Substitutions in a minibinder against a bacterial STAS/SEC14 domain-containing protein

The target was a bacterial STAS/SEC14 domain-containing protein, or possibly one domain of it.

Target sequence: MVERIRFIKHAGRDILLLDFSNFNADDFFEAIDFAKDVIASQPEKSLLTLTDVTGARFDKYVTMELKEFASHNKPYVKAAAVVGVKGLKEVILNTIMLFSQRKFHAFDSIEDAKEWLTKN

Starting binder sequence: NNNSSSSTGKAILRAIARALFEAAEENGGNERYKRIAKALERAAEEEPFVTLDSLSSLLSKIFKDNDDDDDDLVAFIDLMFAFL

Co-folded model of the target and the binder:
Amino acid sequence: MVERIRFIKHAGRDILLLDFSNFNADDFFEAIDFAKDVIASQPEKSLLTLTDVTGARFDKYVTMELKEFASHNKPYVKAAAVVGVKGLKEVILNTIMLFSQRKFHAFDSIEDAKEWLTKN
Amino acid sequence: NNNSSSSTGKAILRAIARALFEAAEENGGNERYKRIAKALERAAEEEPFVTLDSLSSLLSKIFKDNDDDDDDLVAFIDLMFAFL
Repeated sequence: MVERIRFIKHAGRDILLLDFSNFNADDFFEAIDFAKDVIASQPEKSLLTLTDVTGARFDKYVTMELKEFASHNKPYVKAAAVVGVKGLKEVILNTIMLFSQRKFHAFDSIEDAKEWLTKN
Repeated sequence: NNNSSSSTGKAILRAIARALFEAAEENGGNERYKRIAKALERAAEEEPFVTLDSLSSLLSKIFKDNDDDDDDLVAFIDLMFAFL
């Protein structure tokens, strides 16, 4: 778990990596619980997060848990990027986020996500 | 409040349709994206009310009716509305 949920450096800034890549549905619950503890230890409005869902599989129970996770994280997160959302889902995500006050966006690569997170 | 929520719901439908038309053009005229985009535009024009509460269900129906029978997509749409 520590290898998947950790701080990385980019351009002198800290980014919290949430590596959910290749998860089956059952893998999410332990990782979310761990991530919630890490996030809750941080100052409010301080976090840049990068979530990798490449190859991950979701079901309705994981979706419910991710909704609660998003609510939990809201006071701590300044900006959030996700990678591994492709095609139709990427279009939907980035379009819906235009109507949100959250700073949240999908990217095609980890490198693009890191640049976007640290430019602001 | 149906009036305020319906206005935003229809705006989201139209925005997704526009984004899908643009993505289709950039990717060699993706017919699935065009078909879905047309269905979203029709819904924005023809539905009497598109509230934020009903929008997730409406999107899921539109995607399923237009050759997208992906339950993972339905769950994903539901998750995205938690961010609004």

All structures and outcomes below were computed rather than measured, so they are plausible predictions that remain unverified.

1. The first mutant carried A82S in helix 4 of the binder, where alanine lay against the target's K67. The substitution was predicted to be neutral, and the starting design remained the template, the best design so far on which each mutant was built. Serine kept the contact with K67, which suggested that either small side chain fitted here and that the hydroxyl added little.

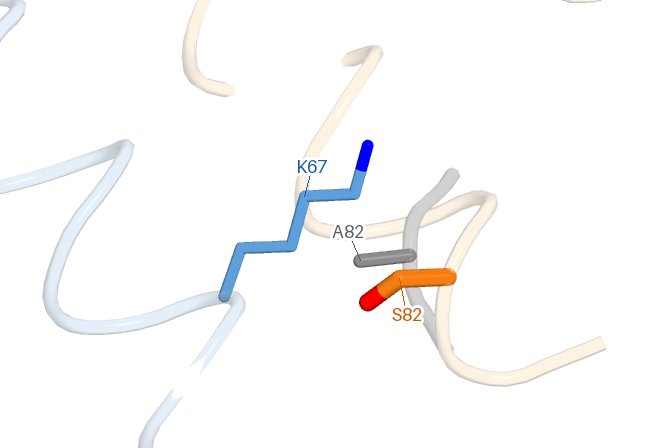
A82S beside target K67, with the old side chain in gray, the new one in orange and the target residue in blue. The close-ups each come from a single predicted structure, whose polar contacts are dashed; the description keeps to bonds found in a majority of the models.

2. R14K in helix 1 was combined with S54E in helix 3, at two binder positions that had no lasting contact with the target. Predicted affinity was essentially unchanged, and neither substitution was kept. The new residues also stayed clear of the target, which probably explained why exchanging one basic side chain for another and adding an acidic one mattered so little.

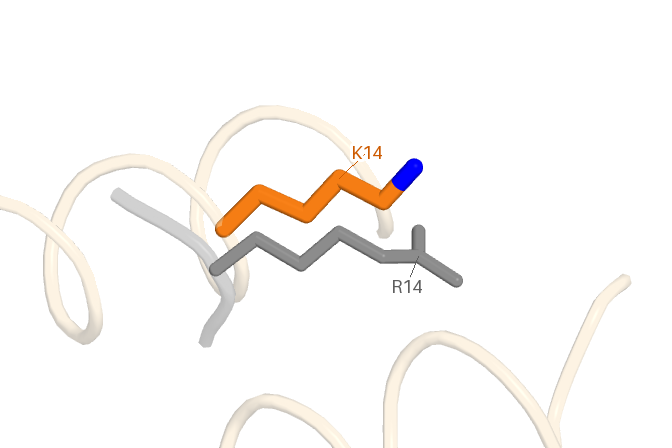
R14K, with no target residue near enough to be drawn.

3. F81M replaced a helix 4 phenylalanine that rested on the target's I96. This mutant was predicted to bind better and became the template. Methionine only grazed I96, and the binder's L84 lost its contact with target S100, so the contacts did not explain the gain. A flexible side chain may simply have been easier to accommodate than a rigid ring.

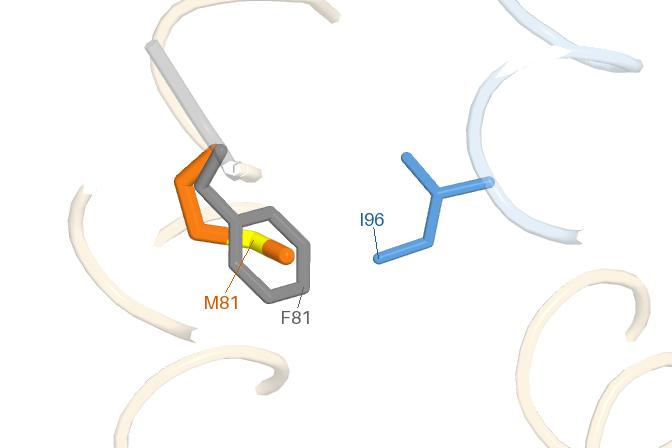
F81M next to target I96.

4. I12V shortened a helix 1 residue that touched target F99, while F76K replaced a helix 4 ring nestled among target V85, K89, I92 and L93. Predicted affinity was far lower, and the pair was discarded. V12 still met F99, but K76 touched only target F58 and K89, bringing two positive charges together. The binder's F63 also lost target L88, although its I16 and M80 gained contacts. Putting a charge in a largely hydrophobic patch was the likeliest cause, but a cost from I12V could not be excluded.

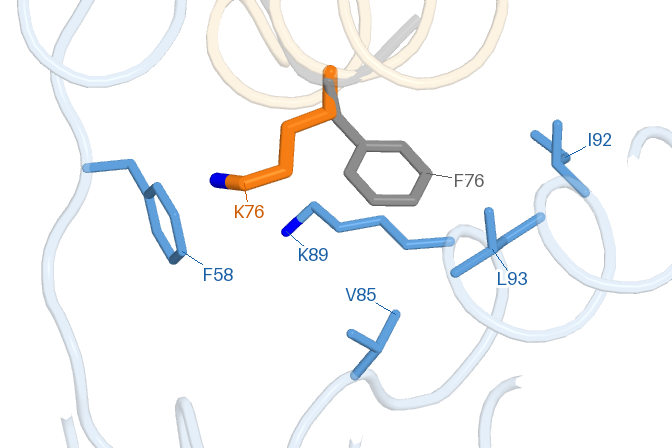
F76K with target F58, V85, K89, I92 and L93.

5. A23M lengthened a helix 1 residue that had only brushed the target's V91. The modelled interface deteriorated, so alanine stayed. Methionine reached target G87 and V91, and the binder's C-terminal end gained contacts with target S100 and R102. However, binder L20 lost V91, and binder Y33 lost its hydrogen bond to the backbone of target L88. The larger side chain seemed to have made room for itself at its neighbours' expense.

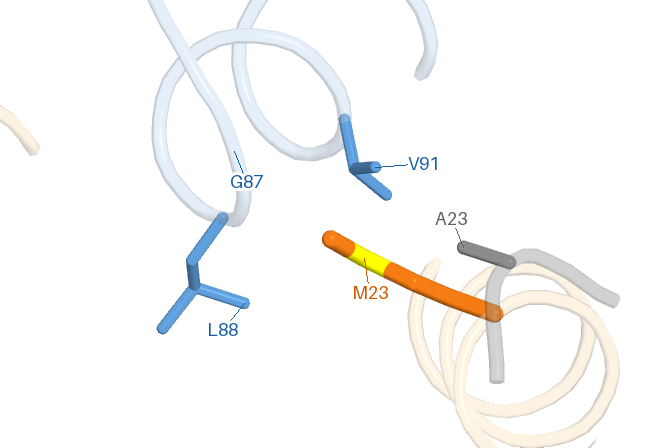
A23M with target G87, L88 and V91.

6. In helix 4, D78T replaced an aspartate that formed a salt bridge with the target's K67. The change was predicted to destabilize the complex and was not kept. Threonine made only glancing contact with K67. Being uncharged, it could not pair with the lysine as aspartate had, which was the probable source of the loss.

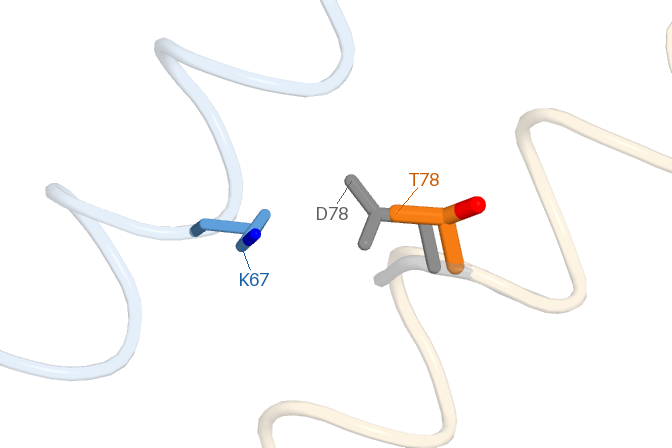
D78T beside target K67.

7. L20M and F83H were made together. Binder L20 lay on target L88 and V91, while binder F83 sat among target A70, M97, R102 and F104 and made a backbone hydrogen bond to S100. The mutant was predicted to bind worse and was set aside. Histidine kept the ring's partners and added a backbone hydrogen bond to R102, but M20 lost V91. Nearby contacts shifted, and binder Y33 lost its hydrogen bond to target L88. Either the disturbance around helix 1 or the more polar ring at 83 could have been responsible.

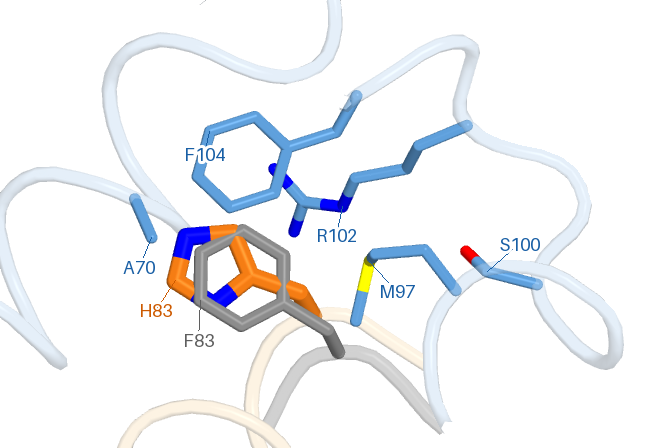
F83H among target A70, M97, S100, R102 and F104.

8. F76L put leucine in place of the binder ring that touched target V85, K89, I92 and L93. Predicted affinity was lower, and the template kept phenylalanine. Leucine held K89 and L93 but reached neither V85 nor I92, while contacts elsewhere were both gained and lost. Hydrophobic character alone was apparently insufficient, and the patch seemed to suit the size and flat shape of the ring.

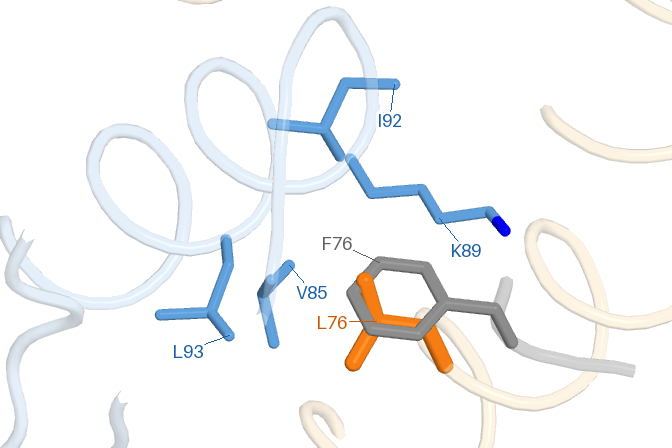
F76L with target V85, K89, I92 and L93.

9. F83K changed only the binder phenylalanine lodged among target A70, M97, R102 and F104. It was predicted to be deleterious and was dropped. Lysine touched the same residues and made backbone hydrogen bonds to target S100 and R102, but its positive charge lay close to that of R102. Repulsion and the loss of aromatic surface probably outweighed the added bond. A similar set of neighbours could therefore conceal quite different chemistry.

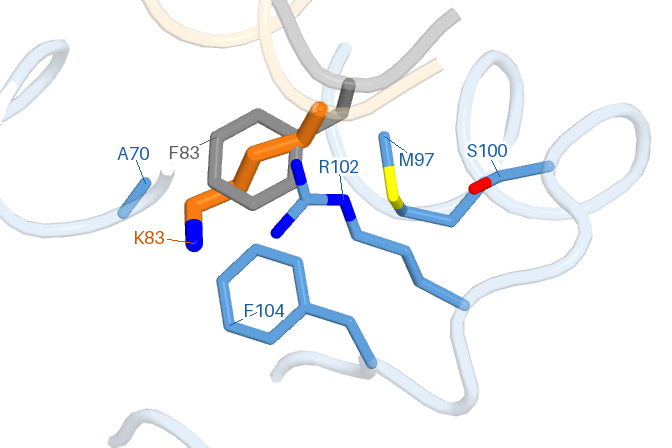
F83K among target A70, M97, S100, R102 and F104.

10. F63E altered a residue in the binder's helix 3 that leaned on target L88 and I92. The mutant was predicted to bind far worse, leaving the template unchanged. Glutamate scarcely reached L88 and no longer met I92, and binder A82 lost target K67. The likely penalty was placing a carboxylate, which is costly to separate from water, in nonpolar surroundings.

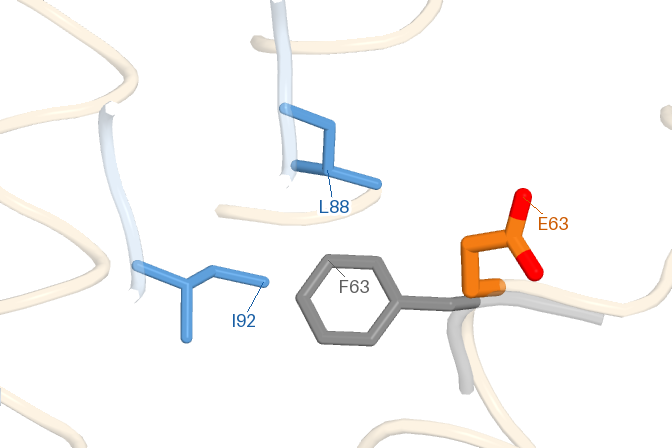
F63E near target L88 and I92.

11. A11S was paired with Y33H. In helix 1, A11 touched target F99, and in helix 2, Y33 rested on target L88 and hydrogen-bonded to its backbone. The pair was predicted to destabilize the complex and was not adopted. Serine still touched F99 and histidine still touched L88, but the hydrogen bond was gone. Histidine was probably too short to stand in for the tyrosine hydroxyl, although a polar serine beside F99 may also have contributed.

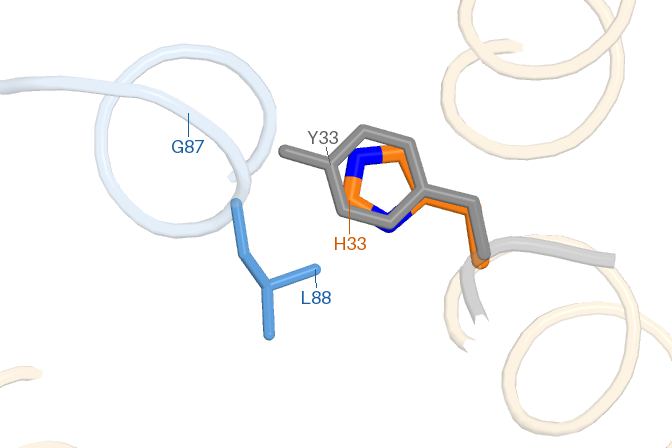
Y33H beside target G87 and L88.

12. F63V and D72E came together. Binder F63 lay against target L88 and I92, whereas D72, in helix 4, only skimmed target F58 and K89 in this template. Predicted affinity was higher, and both substitutions joined F81M in the new template. Valine retained L88, glutamate lay along K89 and formed a salt bridge with it, and binder L79 gained target T63. The longer acid plausibly reached the lysine more easily, while valine, unlike the earlier glutamate, kept position 63 nonpolar. Neither substitution could be credited alone.

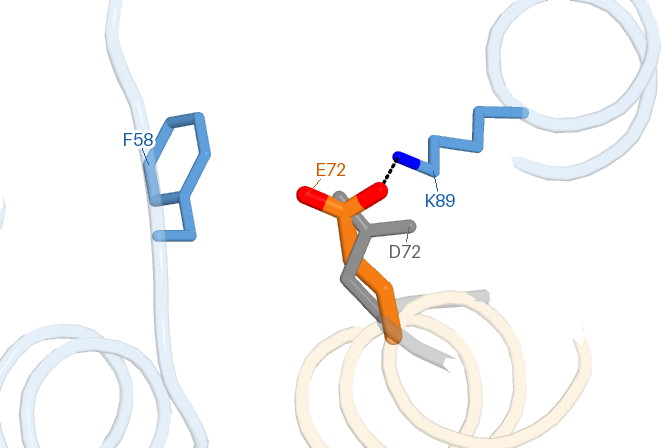
D72E with target F58 and K89.

13. N2P placed proline near the binder's N-terminus, where asparagine had no persistent contact with the target. The mutant was predicted to bind about as well as the template and was not carried forward. Proline likewise stayed off the target, although binder L79 lost target T63. Proline is often tolerated in the first turn of a helix, which may have accounted for the neutral result.

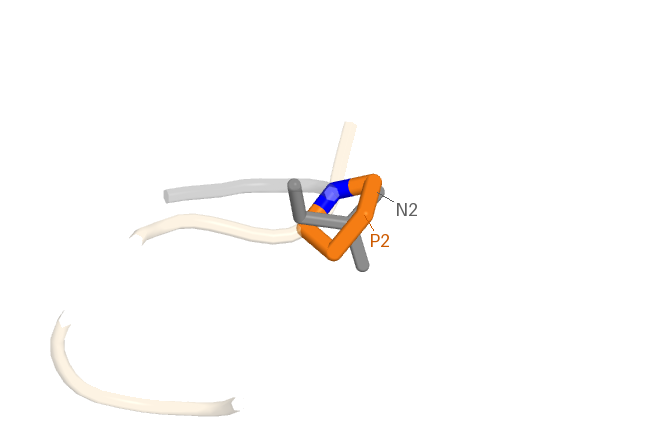
N2P, with no target residue close enough to appear.

14. I12W introduced tryptophan where the helix 1 isoleucine met the target's F99. The modelled interface deteriorated sharply, and isoleucine was retained. Tryptophan still touched F99, but binder L84 lost that same residue, binder F76 lost target I92, and binder L79 lost target T63. The bulky ring probably crowded a site shared with the binder's C-terminus and unsettled helix 4.

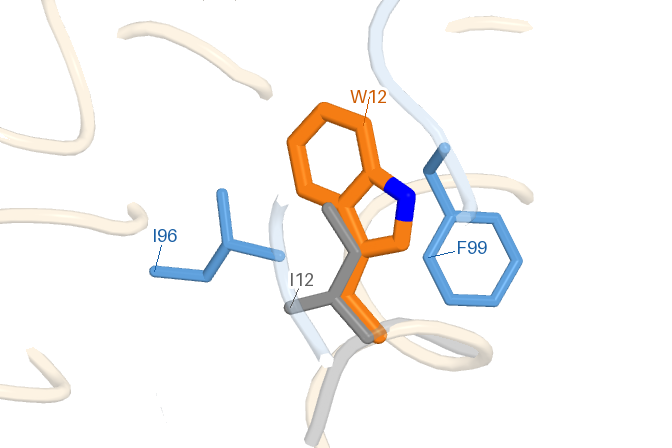
I12W next to target I96 and F99.

15. F83Y added a hydroxyl to the binder ring surrounded by target A70, M97, R102 and F104. The substitution was predicted to be neutral, so the template stayed as it was. Tyrosine lost M97 but preserved the other contacts and the backbone hydrogen bond to target S100. Set beside the lysine and histidine mutants, this suggested that the site preferred a large, uncharged aromatic ring.

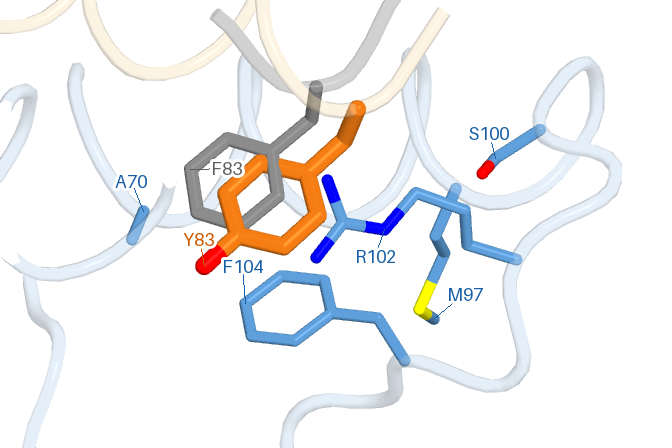
F83Y among target A70, M97, S100, R102 and F104.

16. I16L in helix 1 was combined with L73D in helix 4. I16 had touched target T95, and L73 had lain against target L88 and K89. The modelled interface improved, and this mutant became the template. L16 spread across target V91, I92 and T95, while D73 formed a salt bridge with K89. Binder D71 also gained a salt bridge with target K60, and binder E72 met target D59, although binder F76 lost target V85 and L93. Broader hydrophobic contact and better charge pairing may both have helped, but their shares could not be separated.

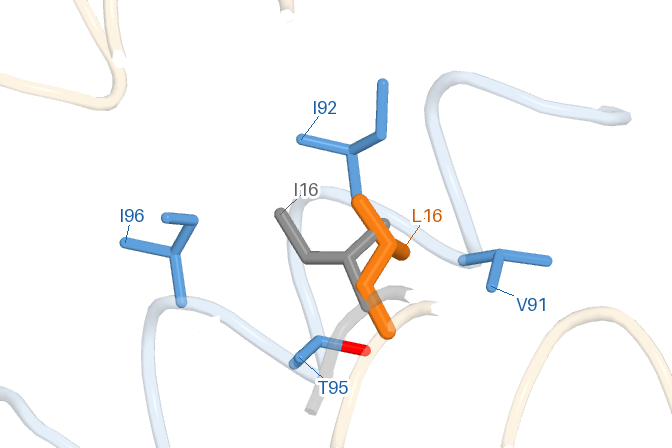
I16L with target V91, I92, T95 and I96.

17. Y33H was next made alongside M80L. Binder Y33 touched target L88 and hydrogen-bonded to its backbone, while M80, in helix 4, lay on target L93, I96 and M97. The pair was predicted to be strongly deleterious and was rejected. Histidine again kept the contact but lost the bond, and L80 exchanged M97 for target I92. Binder I36 and F76 gained target L88 and L93, respectively. The missing bond and the shorter, branched side chain at 80 were both plausible causes, and neither substitution was tested alone.

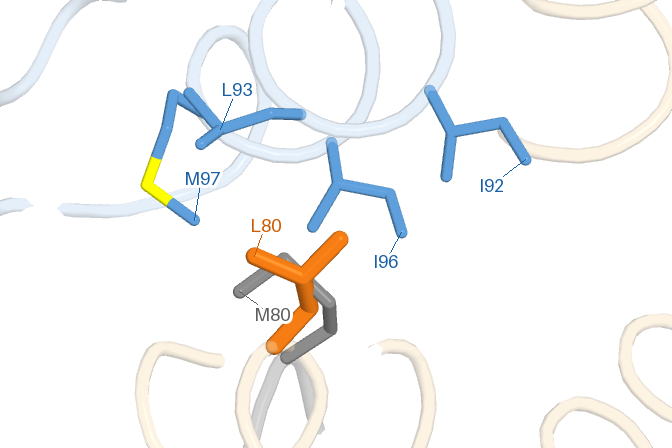
M80L with target I92, L93, I96 and M97.

18. I62P replaced a helix 3 isoleucine that made only faint contact with the target's L88. Predicted affinity was lower, and the substitution was not kept. Proline had no lasting contact with the target. Binder D71 lost its salt bridge with target K60 and binder E72 lost target D59, although binder F76 regained target L93. Because proline lacks the backbone hydrogen that a helix relies on, it may have distorted helix 3 and shifted the start of helix 4.

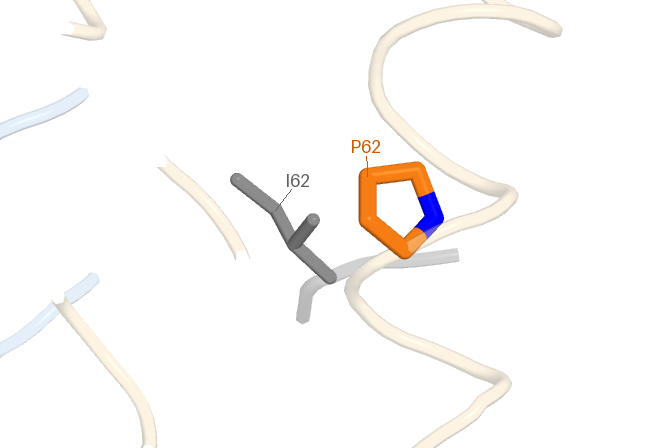
I62P, with no target residue near enough to be shown.

The best design overall was mutant 16, which carried I16L, F63V, D72E, L73D and F81M. It was predicted to bind far better than the starting design, and its interface was modelled with confidence.

Final binder sequence: NNNSSSSTGKAILRALARALFEAAEENGGNERYKRIAKALERAAEEEPFVTLDSLSSLLSKIVKDNDDDDDEDVAFIDLMMAFL

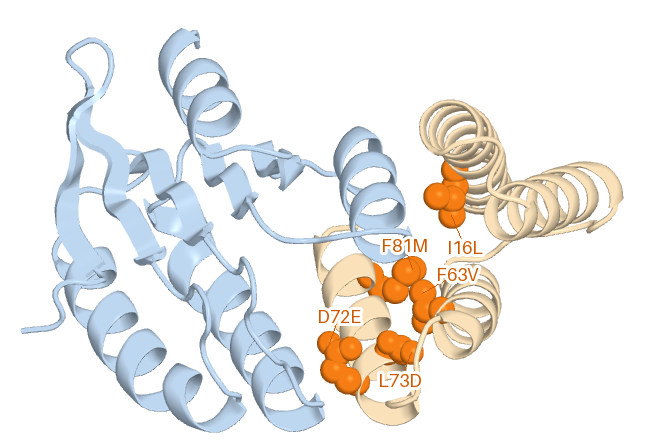
The whole final complex, with the target in pale blue, the binder in pale orange and the side chains that differ from the start as orange spheres.

The predictions favored a binder that covered the target's hydrophobic helix, from L88 to F99, with closely fitting nonpolar side chains. Binder A11, I12, A15 and L84 gathered around target F99, leucines at 16 and 20 covered target L88, V91, I92 and T95, and binder M80 lay on target L93, I96 and M97. The preferred rings were phenylalanine at 76, phenylalanine or tyrosine at 83, and probably tyrosine at 33, since every mutant that lost its hydrogen bond to target L88 was predicted to bind worse. At 81, methionine was favored over phenylalanine.

Around this core, the predictions favored acidic residues facing the target's lysines, with binder D71 near K60 and binder E72 and D73 near K89. Aspartate was also preferred to threonine at 78, although its salt bridge with target K67 was not a steady feature of the final model. They disfavored a charge at binder position 63, lysine at 83 and probably at 76, extra bulk at 12 or 23, and proline at 62 within helix 3.